# Side-chain edits to a minibinder against phosphocarrier protein HPr

This 93-residue minibinder covers a mostly helical surface of the phosphocarrier protein HPr from Vallitalea, where aliphatic side chains lie alongside a histidine, an arginine and other polar groups. All structures and binding effects here are computed, not measured.

Target sequence: MINMLIKEVVLKYDFHARPCAYFVNQASKFQSSITIIAEDKSVNAKSIISVLTSELVKDDRIKIIIDGIDENKAMQKLMHLIQDPLEKDW

Starting binder: SKFAEFRDLLLAADVPGFGRIVENDDGTVTLAFLDEDDDGRKEVVLVQLDEDGELLDVTVFDVRERRPRFNNAVVEVDDDDTVYLYSASELLQ

Structure prediction before any mutation:
Amino acid sequence: MINMLIKEVVLKYDFHARPCAYFVNQASKFQSSITIIAEDKSVNAKSIISVLTSELVKDDRIKIIIDGIDENKAMQKLMHLIQDPLEKDW
Amino acid sequence: SKFAEFRDLLLAADVPGFGRIVENDDGTVTLAFLDEDDDGRKEVVLVQLDEDGELLDVTVFDVRERRPRFNNAVVEVDDDDTVYLYSASELLQ
Repeated sequence: MINMLIKEVVLKYDFHARPCAYFVNQASKFQSSITIIAEDKSVNAKSIISVLTSELVKDDRIKIIIDGIDENKAMQKLMHLIQDPLEKDW
Repeated sequence: SKFAEFRDLLLAADVPGFGRIVENDDGTVTLAFLDEDDDGRKEVVLVQLDEDGELLDVTVFDVRERRPRFNNAVVEVDDDDTVYLYSASELLQ
């Protein structure tokens, strides 16, 4: 039985310090595992060091993989954050 | 230590805006970045990690605000946009 969610998305902004920190902070609130695939590299979305050092920039095509009990809520929240600028939500 | 590992990773990746990293007396780690909002106003992003590198808290403030104190770290930015980060225990001495 497959319970994971996978979505491909194009980044709308660079993951510099502020949006990166906000994204990781929100991702950390969910119990599901959350993985970003960028250029075949696997990045733990709950690790601020991993995301900051991953060089995620505007127009990058990435995959988001979410697996866990709250995966639907997590995907909904994180896709919203990726597709809309985040700076006003902080 | 996790502190040295984090410092080396951030430096090797040349993370934009990375200013400073401090290991606090309680073993937590504070990172400071200089960043800009959509209006071009400069801001400091403070990231606090536990001793295992898990995110504890994030604070964002305009560089023109009074120096807020939070979780044993104090930040100052000078007129040349140099970020100074101190543990609270260092400043109380």

Each mutant is compared with the parent, meaning the best design so far. Target residues are always identified as the target's or HPr's, and all others belong to the binder.

## V45E, L55V and V60E

Judged against the parent, V45E with L55V and V60E confers greatly diminished predicted binding. In the parent, strand residues V45 and V60 rest against HPr R18, V45 also meets HPr A17, and loop residue L55 covers HPr V24 and N25. The mutant cannot be placed reliably. Burying two carboxylates may cost more than a nearby arginine repays, though the shorter loop side chain could also matter.

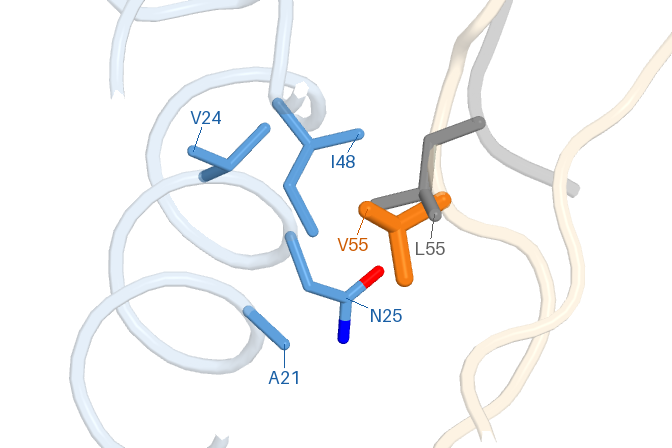
L55V near target A21, V24, N25 and I48, with the old side chain gray, the new one orange and target residues blue. Throughout, dashed lines are the polar contacts of just the one model drawn; some don't hold up in repeat predictions, and the text doesn't count them.

## D38P

The predicted outcome of D38P is no real change in binding. The loop aspartate only grazes HPr E87. Proline settles against it while V58 loses contact with HPr W90, apparently an even trade.

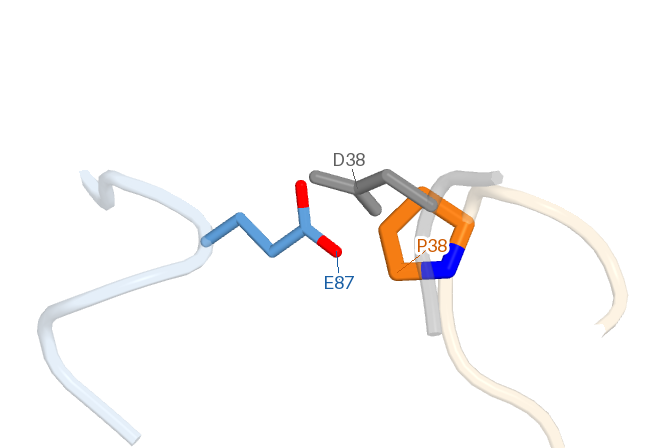
D38P beside target E87.

## F6I and L9F

In the F6I and L9F mutant, the binder's modelled hold is weaker. Both first-helix positions still contact HPr I49, and F9 also reaches HPr T53, but L49 loses HPr I48 and V58 loses HPr W90. Moving aromatic bulk along the helix may disturb the fit elsewhere.

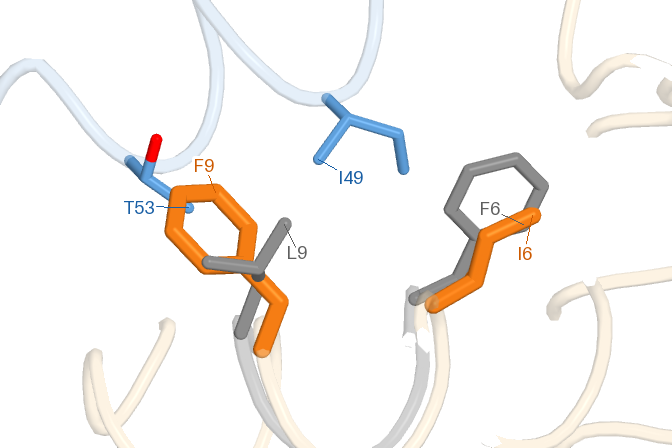
F6I and L9F with target I49 and T53.

## V58Y

The predicted binding verdict on V58Y is an improvement. On the fourth strand, valine touches HPr A21 and W90, whereas tyrosine lies across HPr A21, Y22 and N25. Its broad ring and polar tip plausibly suit this partly polar helix face. D38 also gains a salt bridge to HPr K88. V58Y is carried forward.

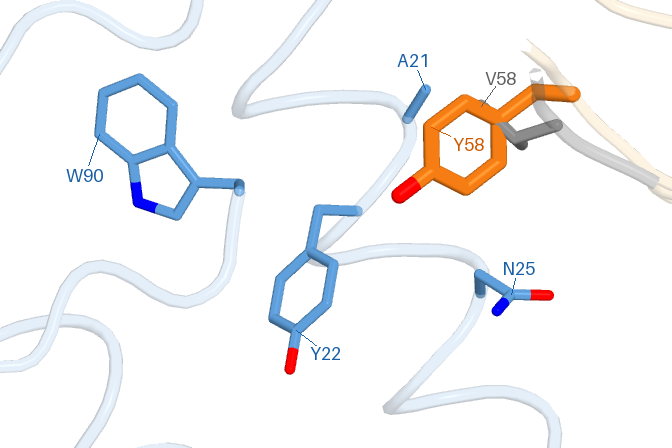
V58Y with target A21, Y22, N25 and W90.

## F33R and V47E

The F33R and V47E mutant is predicted to perform far worse than the parent. These strand positions normally meet nonpolar groups: F33 sits on HPr A17 and L52, and V47 on HPr I48. No dependable binding arrangement emerges, probably because that patch cannot compensate charges for losing their water.

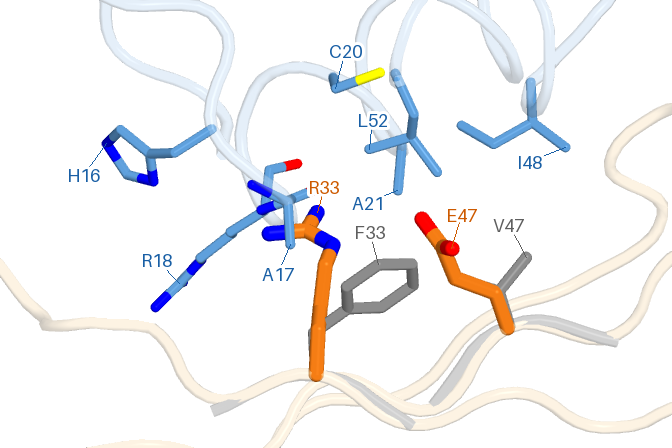
F33R and V47E laid onto the parent's pose, near target residues including A17, I48 and L52.

## F3A and L49A

Compared with the parent, F3A with L49A confers improved predicted binding. Helix position 3 has no lasting target contact either way. On the third strand, L49 presses on HPr I48 and I49, while alanine only skims the former.

Elsewhere, L31 picks up HPr I49 as L9 and L10 release it, L10 reaches HPr T53, and E43 lies against HPr R18. Less bulk may let the surfaces settle differently, but neither edit is tested alone. Both are carried forward.

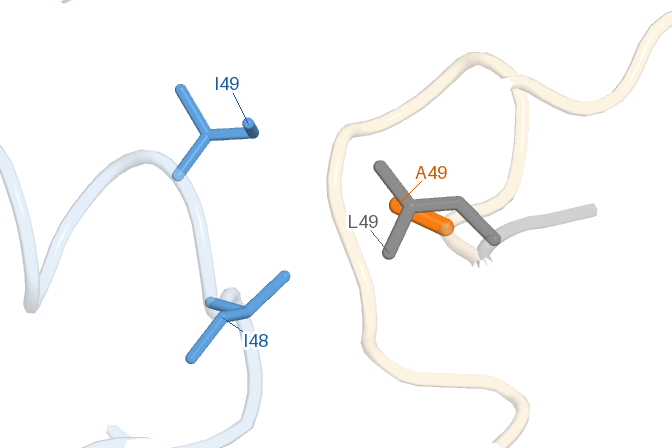
L49A beside target I48 and I49.

## E36K and E54K

The computed outcome of E36K with E54K is essentially unchanged binding. Strand position 36 gives up a faint contact with HPr H16. Loop residue E54 hydrogen-bonds to HPr N44 and rests on HPr K46 and S47, whereas lysine only brushes that region. G53 also loses its backbone bond to HPr I49. The contacts do not explain why these losses are tolerated.

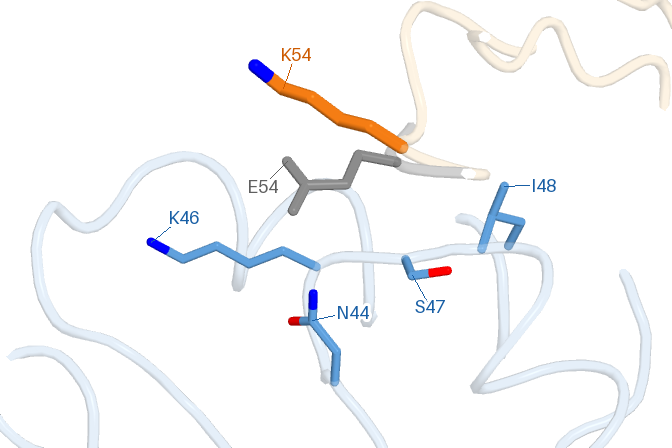
E54K with target N44, K46, S47 and I48.

## R20A

With R20A, the binder's predicted hold is about the same. Neither side chain at this first-strand position makes steady contact with HPr, so there is presumably little to lose. The parent stays.

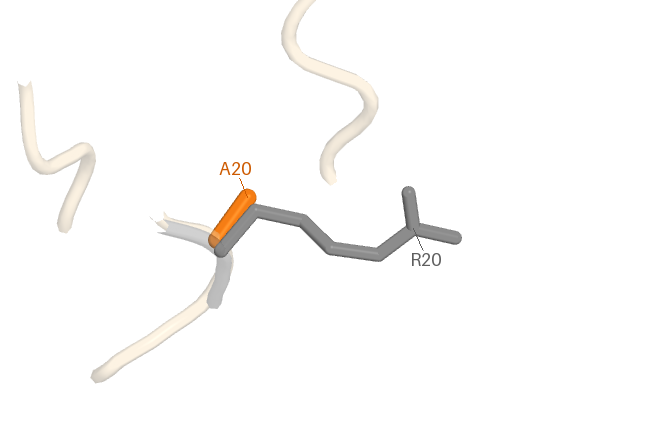
R20A, with no target residue near enough to draw.

## D35L, D38P and E43R

For D35L, D38P and E43R together, the computed verdict is much worse binding. In the parent, strand residue D35 hydrogen-bonds to HPr H16 and the backbone of HPr A17 and R18. D38 pairs with HPr K88, and strand residue E43 with HPr R18.

The mutant has no convincing placement. Leucine's side chain cannot hydrogen-bond, and arginine would face a like charge, so both are suspects. D38P was neutral alone, though in an earlier parent lacking its salt bridge.

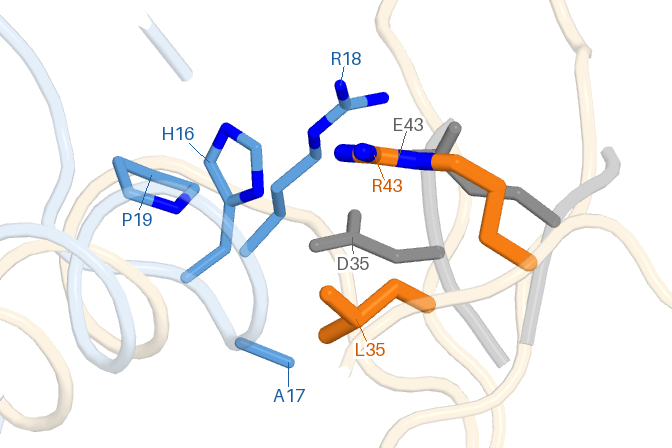
D35L and E43R laid onto the parent's pose, with target H16, A17, R18 and P19.

## D38E, G53Q and Y58R

The D38E, G53Q and Y58R mutant is expected to perform far worse than the parent. E38 loses the bridge to HPr K88, and R58 keeps tyrosine's neighbours but brings a charge in place of a ring.

In the parent, loop residue G53 bonds through its backbone to HPr S47, I48 and I49. Glutamine adds a hydrogen bond to HPr S50 but loses the one to HPr I49. L10, V15 and E54 also shed contacts, although L9 regains HPr I49. The loop may be crowded, but the blame cannot be assigned to one edit.

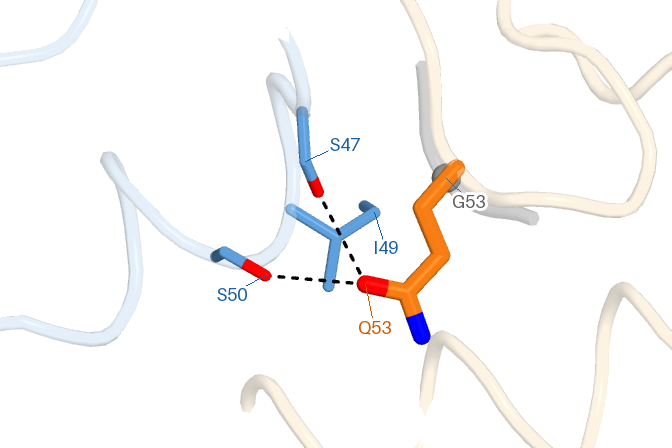
G53Q with target S47, I49 and S50.

## L9Q, R20A and D35E

Judged against the parent, L9Q with R20A and D35E confers improved modelled binding. Position 9 still only grazes HPr I49 and T53, and position 20 stays out of contact. E35 keeps aspartate's hydrogen bonds and adds packing against HPr A17.

The longer acid is a plausible contributor, since R20A alone changed little, but its effect is not separated from that of L9Q. All three are carried forward.

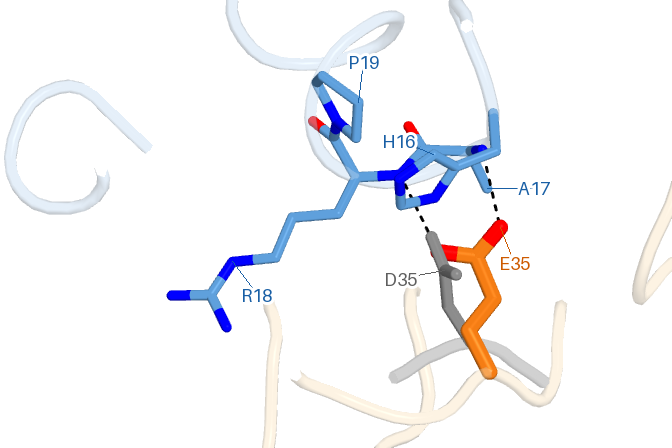
D35E with target H16, A17, R18 and P19.

## A13S

A13S yields no real change in predicted binding. Serine keeps this helix position's contact with HPr T53 and adds a hydrogen bond to that residue's backbone. The bond may merely repay the cost of taking a hydroxyl out of water.

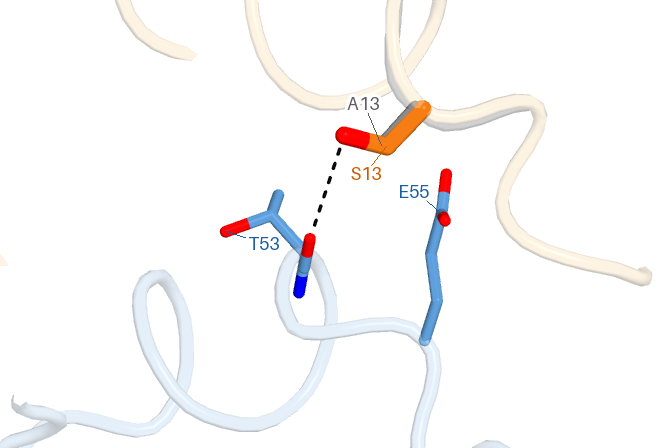
A13S near target T53 and E55.

## A13V and F33D

In the A13V and F33D mutant, the modelled hold is far weaker. Valine keeps HPr T53 and reaches HPr E55, while D33 keeps HPr A17 but loses HPr L52. F18 now meets HPr A17 and L52, and L10 leaves HPr T53. E35 leans on HPr R18, losing its packing on HPr H16 and its bond to HPr A17.

Replacing a ring with a charge on a nonpolar patch seems the likelier cause. That fits the F33R mutant, although neither isolates position 33.

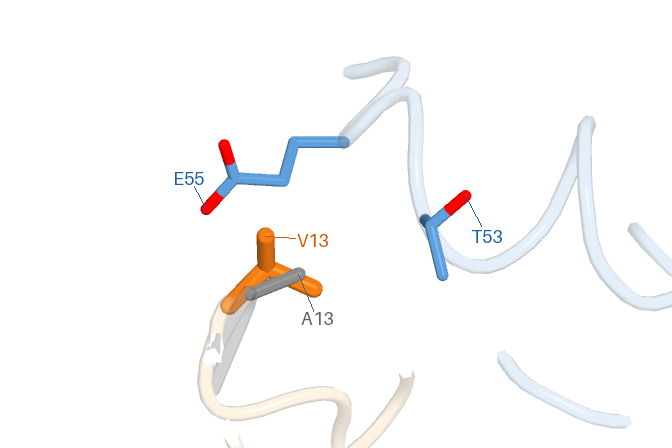
A13V near target T53 and E55.

## D52E

The verdict on D52E is steady predicted binding. Either acid in this loop only skims HPr S47, so the extra length appears to offer nothing.

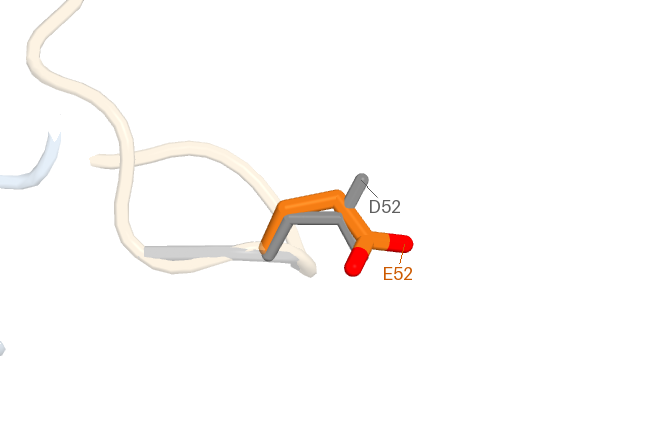
D52E, with no target residue close enough to show.

## L11E and G17D

The L11E and G17D mutant is predicted to perform on par with the parent. Neither helix position 11 nor loop position 17 engages HPr before or after, so the new charges probably remain in water.

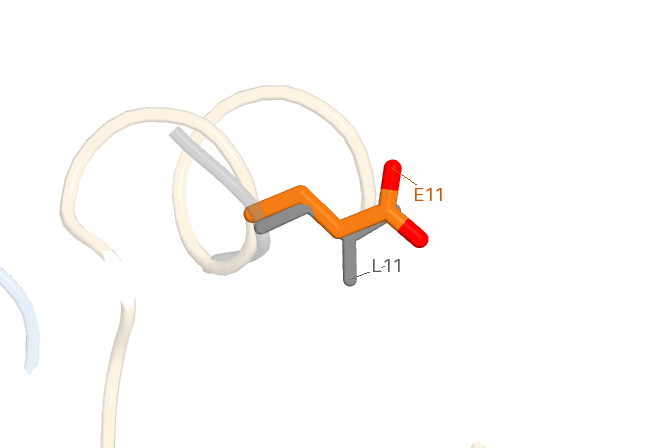
L11E, with no target residue within drawing range.

## Q9E and A13E

Relative to the parent, Q9E with A13E confers no appreciable change in computed binding. Position 9 keeps its glancing contacts. E13 still rests on HPr T53 but approaches the like charge of HPr E55, a repulsion that solvent may soften.

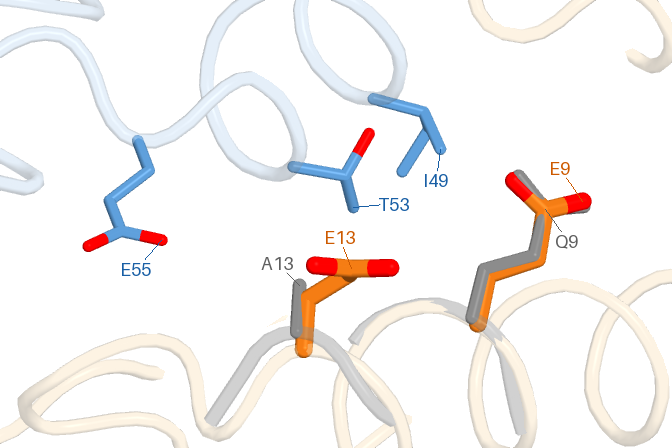
Q9E and A13E with target I49, T53 and E55.

## The combination of F3A, L9Q, R20A, D35E, L49A and V58Y

The highest-ranked design carries these six edits. It is predicted to bind far better than the start, with a confidently modelled interface.

Its sequence: SKAAEFRDQLLAADVPGFGAIVENDDGTVTLAFLEEDDDGRKEVVLVQADEDGELLDYTVFDVRERRPRFNNAVVEVDDDDTVYLYSASELLQ

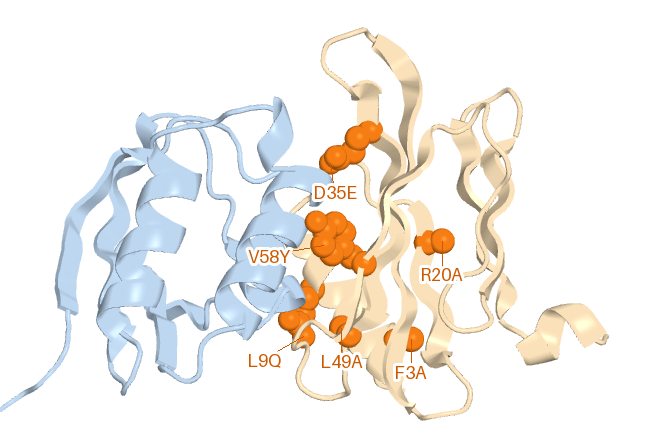
The whole complex, with the target pale blue, the binder pale orange and side chains that differ from the start as orange spheres.

## What this target wants

The predictions favor a nonpolar centre: F33 over HPr A17 and L52, V47 on HPr I48, F6 and L31 on HPr I49, and L10 and V15 on HPr L52 and T53. They prefer tyrosine to valine at position 58. Alanine at 49 also appears suitable, on the evidence of a paired edit.

Around that centre, the favored design places acids at 35 and 43 to meet HPr H16 through R18, with valines at 45 and 60 against that arginine. G53 and L55 make backbone hydrogen bonds to the stretch from HPr K46 to I49, and L55 also covers HPr V24 and N25.

The models argue against charges at 33, 45, 47, 58 and 60, bulk at 53, and removal of the acids at 35 and 43, though each warning comes from combined edits. The substitutions tried at peripheral positions 11, 17, 20 and 52 make little predicted difference.